A binder that lies against exposed helices has to cover their nonpolar side chains without stranding a charge or a hydrogen-bonding group away from water. The site on this target, a histidine phosphotransferase family protein from Roseobacteraceae, posed that problem with a largely helical surface that mixed leucine, isoleucine and valine with polar and charged residues. All structures and binding outcomes described here were computed, and none was measured in an assay.

The target sequence was: MSDANPEATLLAGLIGSRLCHDLISPVGAIANGMELFTMENEATSEIDLITASVASAEARLRFFRIAFGRTHGGGPALGAGEAAAILGGMWNGGRFCVRWQIRDPLPRPMARLVFLMLLCVETAFPVGGTATVEATKSGYRLSATGKRLAMEPETWSILGGAPMPPELGADRVQFPMAAAALAETRREAKTEATDTSLTILI

The starting design, an 85-residue minibinder, was: MSDLFDRYLDRVQRILSEKFARIAARINDGDPESRREAREDITFVSALLAALLRGDEELLDELIEAFENGDDEDIEELLAYIRRQ

Modelled complex:
């Protein structure tokens, strides 16, 4: 049965806006490096800036194809080396980082769910932190620590089934997307938090 | 407007991925012509992202068609037009 779902339409728009906003910085850095580079023949620092900015943009695109891709269950499982590379590039040089400790390949629906959940976890650590992802006997554990934990209760309630607020911004689109991914995979997210740590069992 | 993102998002992501790969390859060549082409690539990327953010379907169609047809002269003309706006 085909239908026009206003929530799905809103999510598609937020995903597009999120992609643009996340790429503006590295694209600007590439452009700036190119301007300086053409003014100097052997400017090694400009080449380094451009190279790093392209790598950042490519890693973000790779991450977004897994987290926000429209291919349902398609494609090969995500290998551990590939996952670590994508996540390392996505958060390279920032105050948030991810340790990938799952050794087996993940089916794409599970990789999508875990990547979306990592975006949710990042919002909880506004001054940075470290998240570790590992397999359990029945699922997965995301364990994050940082100097300060800040969770928005209304936003996080979306993972438990609360409706998506109409004013939800693109910087929080991962929450309704993760809720949909939980439902699609028939899983629940159980969270435990302290002042400085967050654990999510999927 | 949100239907626009449904129709174009996968194509935009593919174009961006190809453009970034080309920029990386061309900057490493060290050849002045390759570097000029990389500069054009990043200008195209900037225009594509701006069009997507504004929901400018006509411009998105033009940029995507110019890329898929491989017509460098049309790309340069389109980018010059955009700059005058």
């Amino acid at each position: 049965m085909s239908d026009a779902n206003p929530e799905a339409t809103l999510l598609a728009g937020l995903i597009g806006s999120r992609l643009c906003h996340d790429l503006i910085s590295p694209v600007g850095a590439i452009a700036n490096g190119m301007e300086l580079f053409t003014m100097e023949n052997e400017a090694t620092s400009e080449i380094d800036l451009i190279t790093a900015s392209v790598a950042s943009a490519e890693a973000r695109l790779r991450f977004f194809r897994i987290a926000f891709g429209r291919t349902h269950g398609g494609g090969p499982a995500l290998g551990a080396g590939e996952a670590a590379a994508i996540l390392g590039g996505m958060w390279n040089g920032g105050r948030f980082c991810v340790r990938w400790q799952i050794r087996d390949p993940l089916p794409r629906p599970m990789a999508r769910l875990v990547f979306l959940m990592l975006l949710c976890v990042e919002t909880a650590f506004p001054v940075g932190g470290t998240a570790t992802v590992e397999a359990t006997k029945s699922g997965y554990r995301l364990s994050a620590t940082g100097k300060r934990l800040a969770m928005e209760p209304e936003t996080w309630s979306i993972l438990g089934g609360a409706p998506m607020p109409p004013e939800l911004g693109a910087d929080r689109v991962q929450f309704p997307m993760a809720a949909a991914a939980l439902a699609e995979t028939r899983r629940e997210a159980k969270t435990e938090a302290t002042d400085t740590s967050l654990t999510i069992l999927i | 407007m949100s239907d626009l993102f449904d129709r174009y998002l996968d194509r935009v992501q593919r174009i961006l991925s190809e453009k970034f790969a080309r920029i990386a390859a061309r900057i490493n060549d060290g050849d002045p012509e390759s570097r000029r082409e990389a500069r054009e690539d990043i200008t195209f990327v900037s225009a594509l992202l701006a069009a997507l953010l504004r929901g400018d379907e006509e411009l998105l169609d033009e940029l995507i068609e110019a890329f898929e047809n491989g017509d460098d002269e049309d790309i340069e003309e389109l980018l010059a037009y955009i700059r005058r706006q």

The binder met the target with its first two helices. Changes were tried on the working design, meaning the best one found up to that point.

The first trial changed binder Ile27 to Leu, and the variant was predicted to bind about as well as the working design. Ile27, in the first helix, lay against target Phe37 and Ile50. Leucine kept both and reached Met34, while binder Ile23 lost its contact with target Val54. The two isomers seemed to serve this nonpolar patch equally, and Ile27 stayed.

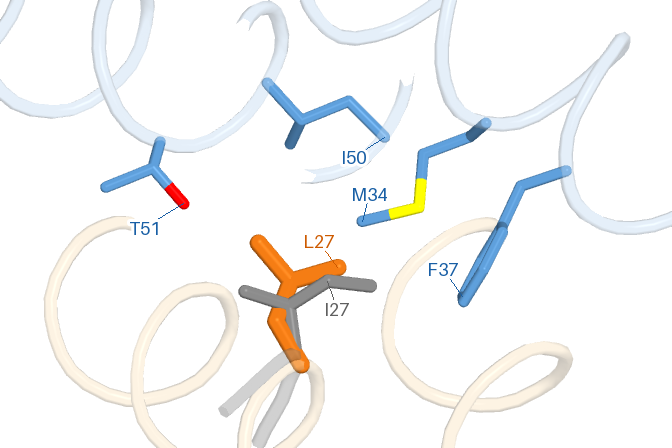
Ile27 to Leu near target Met34, Phe37, Ile50 and Thr51, with the old side chain gray, the new one orange and target residues blue. Dashes in these pictures mark polar contacts in a single prediction; the discussion ignores those that don't recur across predictions.

The second trial changed Phe20 to Met, and the computed affinity fell far below that of the working design. From the first helix, the ring had touched target Val27, Ile30, Ala57, Glu58 and Leu61. With methionine, no reliable bound arrangement emerged. A thin, flexible chain probably could not fill the space as a broad, rigid ring did, and Phe20 was retained.

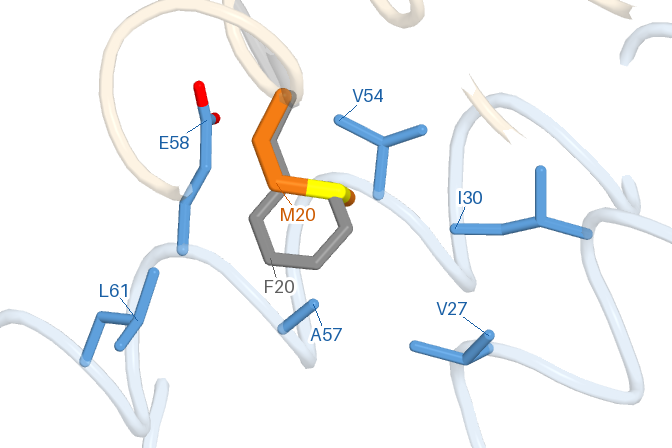
Phe20 to Met, with the variant laid onto the earlier pose, among target Val27, Ile30, Ala57, Glu58 and Leu61.

The third trial changed Asn28 to His, and of the two designs the variant was the better predicted binder. Asn28, in a loop after the first helix, had made no lasting contact with the target. Histidine formed a hydrogen bond to target Thr51, plausibly because its ring carried a polar nitrogen farther out. The variant became the working design.

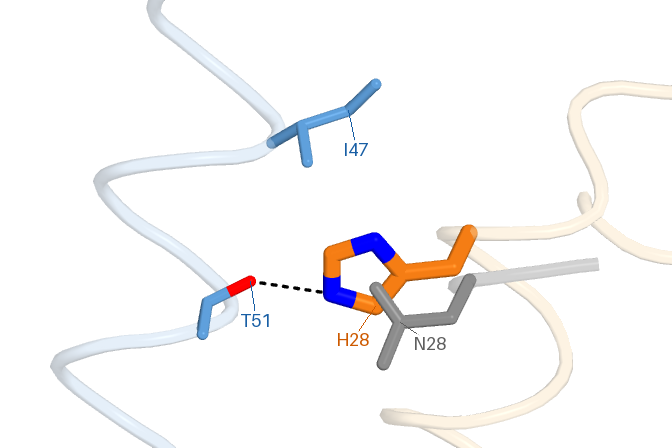
Asn28 to His beside target Ile47 and Thr51.

In the fourth trial, where Ser2 went to Ala and Phe5 to Gln, modelled affinity climbed. Neither residue at position 2 touched the target steadily. Phe5 had rested on target Ala12, Gly13 and Gly16, whereas glutamine kept only the first two, and binder Ile27 let go of target Phe37. These contacts did not explain the gain. Alanine may have steadied the start of the helix, or glutamine may have suited a partly exposed edge, but neither was tested alone. Both were carried forward.

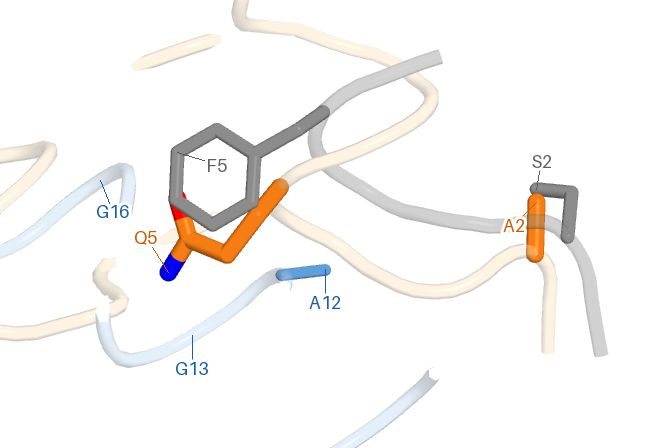
Ser2 to Ala and Phe5 to Gln, with target Ala12, Gly13 and Gly16.

Carrying Phe20 to Asn in the fifth trial, the binder was predicted to bind far worse than the working design. Asparagine touched target Val54 and hydrogen-bonded to Glu58, but the ring's contacts with Val27, Ile30, Ala57 and Leu61 disappeared and the binder shifted. A new salt bridge from binder Asp10 to target Arg65 did not make up the loss. Together with the methionine result, this suggested that the position needed the bulk and shape of the ring. The change was dropped.

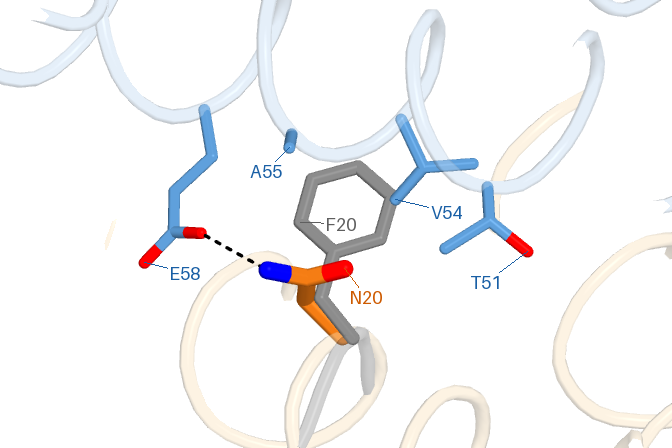
Phe20 to Asn, with the old binder laid onto the new pose, near target Thr51, Val54, Ala55 and Glu58.

The sixth trial changed Leu52 to Gln, and predicted affinity was on par with the working design. Leu52, in the second helix, had leaned on target Cys20. Glutamine held that contact and added Gly16, perhaps laying its methylenes on the target while its amide stayed wet. With no clear gain, Leu52 remained.

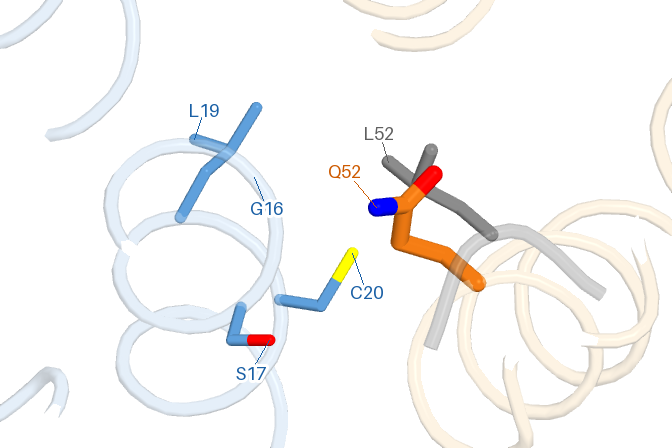
Leu52 to Gln near target Gly16, Ser17, Leu19 and Cys20.

The seventh trial changed Leu16 to Val, and the comparison favored the working design as the stronger predicted binder. Leu16, in the first helix, had sat against target Leu61. The shorter valine only grazed Leu61 and Leu23, and binder Val45 lost target Val27, although Ile27 and His28 gained Ile47. The likely cost was looser packing, perhaps compounded by valine's poorer fit in helices. Leucine was kept.

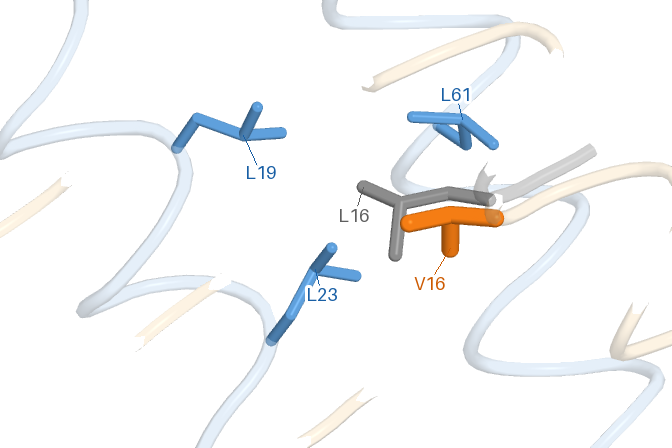
Leu16 to Val near target Leu19, Leu23 and Leu61.

With Ser17 to Val and Ile23 to Pro in the eighth trial, computed affinity dropped sharply. Ser17 had only brushed target Leu61 and Arg65, while Ile23 had packed against Val54. The variant could not be placed on the target with confidence. Proline lacks the backbone NH that a helix uses for hydrogen bonding, which made it the natural suspect, though the pairing left that unproven. Both changes were discarded.

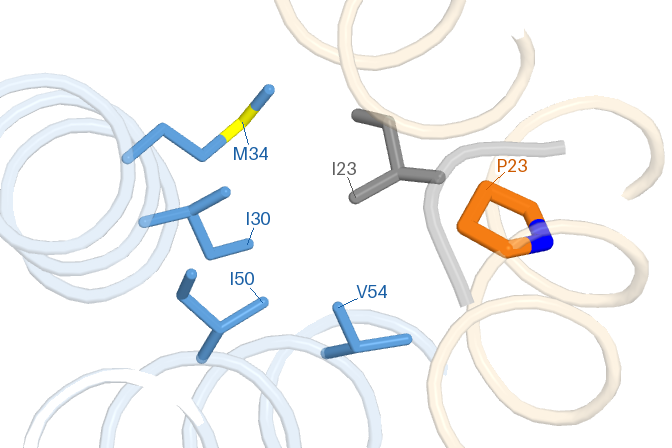
Ile23 to Pro near target Ile30, Met34, Ile50 and Val54.

In the ninth trial, a binder carrying Leu16 to Tyr and Ile42 to Trp was expected to bind far more weakly than the working design. Leu16 had met target Leu61, and Ile42, in the second helix, had fitted against Val27, Ile30 and Ala31. No dependable complex was obtained. Either large ring could have crowded a closely packed position and held the helices off the target. Neither was kept.

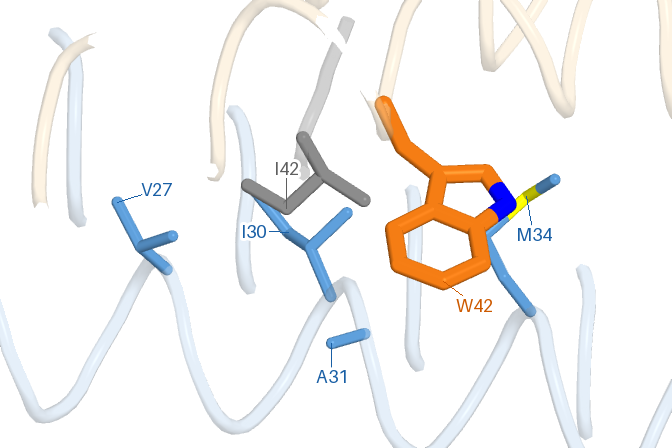
Ile42 to Trp near target Val27, Ile30, Ala31 and Met34.

The tenth trial changed Ser17 to Thr and Arg35 to Glu, and modelled affinity declined steeply. Threonine still brushed target Leu61, though no longer Arg65, and glutamate lay against Phe37 as arginine had. Binder Phe20 lost its contact with target Glu58. Such small differences hardly accounted for the result. Reversing a charge beside an aromatic ring might have hurt, as might a beta-branched residue in the first helix. The working design stood.

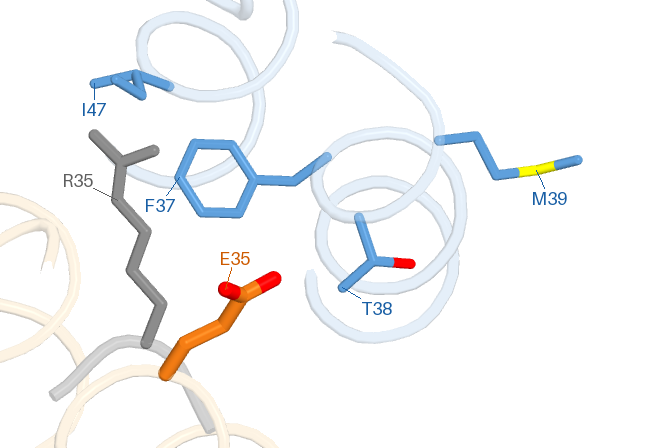
Arg35 to Glu near target Phe37, Thr38, Met39 and Ile47.

The eleventh trial changed Arg39 to Gln, and neither design emerged as the better predicted binder. Arg39, in the second helix, by then only skimmed target Met34, and glutamine was similarly light against Met34, Glu35 and Thr38. The charge here apparently mattered little, and the change was not adopted.

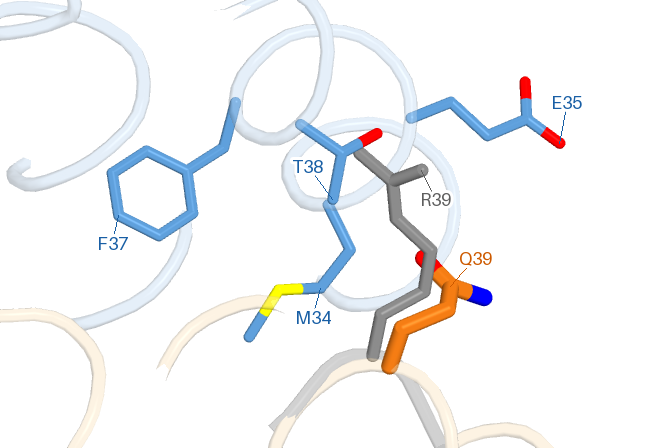
Arg39 to Gln near target Met34, Glu35, Phe37 and Thr38.

In the twelfth trial, with Met1 to Ser and Asp6 to Met, predicted affinity rose. Position 1 had no steady target contact in either form. Asp6, which had paired with target Arg70 in the starting design, now merely grazed Ala12. Methionine packed against Ala12, Ile15 and Arg70, and binder Ala2, Ile27 and Leu49 gained contacts with target Ala8, Phe37 and Val27, respectively. A longer nonpolar chain covering this patch was a plausible cause, although Ser1 could have contributed. Both changes entered the working design.

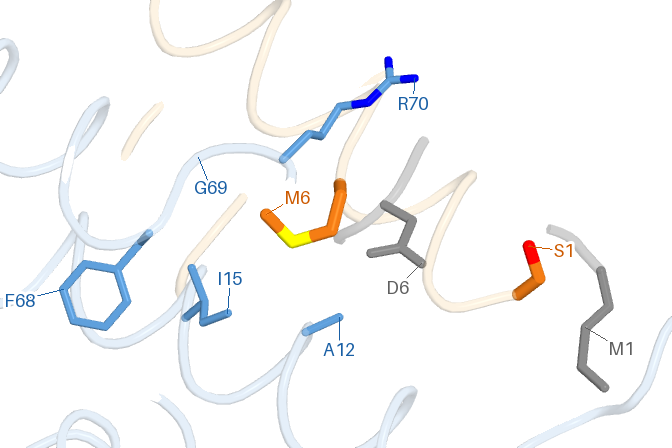
Met1 to Ser and Asp6 to Met, with target Ala12, Ile15, Phe68 and Arg70.

Carrying Asp10 to Met and Val45 to Glu in the thirteenth trial, the binder was computed to bind much worse. Asp10 had formed a salt bridge with target Arg70, and Val45 had rested on Val27. The variant found no convincing position on the target. It had both removed an ion pair and put a carboxylate at a nonpolar contact, and either could have been costly. Both changes were rejected.

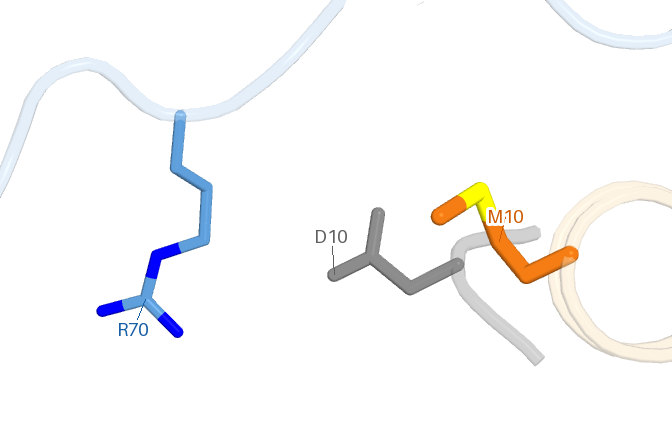
Asp10 to Met beside target Arg70.

The fourteenth trial changed Arg35 to Leu and Leu49 to Phe, and predicted affinity fell well short of the working design. Leucine at 35 still touched target Phe37. Phenylalanine at 49 kept Cys20, Leu23 and Val27 and added Ile24. Elsewhere, binder Gln13 traded target Phe64 for Leu61, and Ile27 lost Phe37. The larger ring may have disturbed the fit, but both trials that replaced Arg35 fared badly, so losing arginine was also a candidate. Neither change was retained.

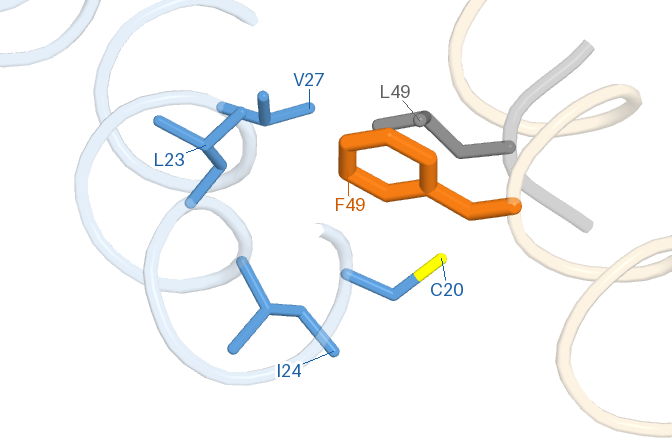
Leu49 to Phe near target Cys20, Leu23, Ile24 and Val27.

The fifteenth trial changed Gln5 to Gly and Met6 to Glu, and the working design was the better predicted binder of the two. Glycine scarcely reached target Ala12, on which glutamine had packed. Glutamate gave up methionine's hold on Ala12 and Ile15 and only grazed Arg70, despite its opposite charge, while binder Ala2 lost target Ala8. Lost nonpolar contact and glycine's tendency to loosen a helix were both reasonable explanations. The changes were set aside.

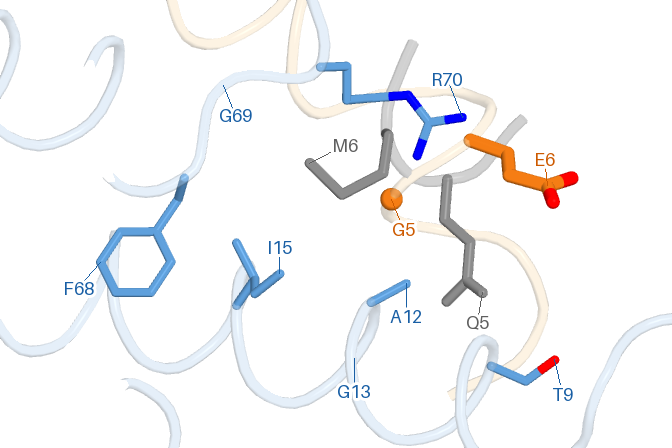
Gln5 to Gly and Met6 to Glu, with target Ala12, Gly13, Ile15 and Arg70.

The best design overall came from the twelfth trial and carried Met1 to Ser, Ser2 to Ala, Phe5 to Gln, Asp6 to Met and Asn28 to His. It was predicted to bind far better than the start, with a confidently modelled interface, although the His28 hydrogen bond was not among its final contacts.

Its sequence was: SADLQMRYLDRVQRILSEKFARIAARIHDGDPESRREAREDITFVSALLAALLRGDEELLDELIEAFENGDDEDIEELLAYIRRQ

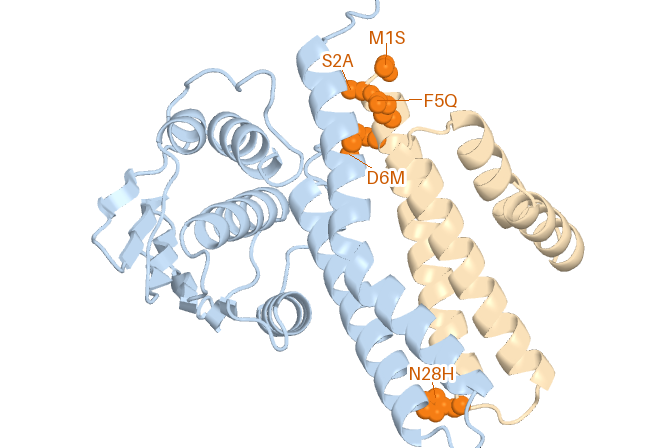
The final complex, with the target pale blue, the binder pale orange and the side chains that differ from the start as orange spheres.

The predictions favored a binder that held the target's nonpolar helical face with closely fitted side chains. The clearest preferences were for phenylalanine at binder position 20, against target Val27, Ile30 and Leu61, and for leucine over valine at 16. Ile42, Val45 and Leu49 continued that surface, while Asp10 paired with target Arg70 and Arg35 lay on Phe37. All five appeared worth keeping, though they were only changed in pairs. Gains came at the edges, with histidine at 28 near target Thr51 and, alongside partner changes, glutamine at 5 and methionine at 6 over Ala12 and Ile15. Position 27 accepted leucine, and 39 and 52 accepted glutamine. The predictions argued against shrinking the residues at 16 and 20 and, less certainly, against larger rings or charges in the packed core and proline, glycine or added beta-branching in the first helix.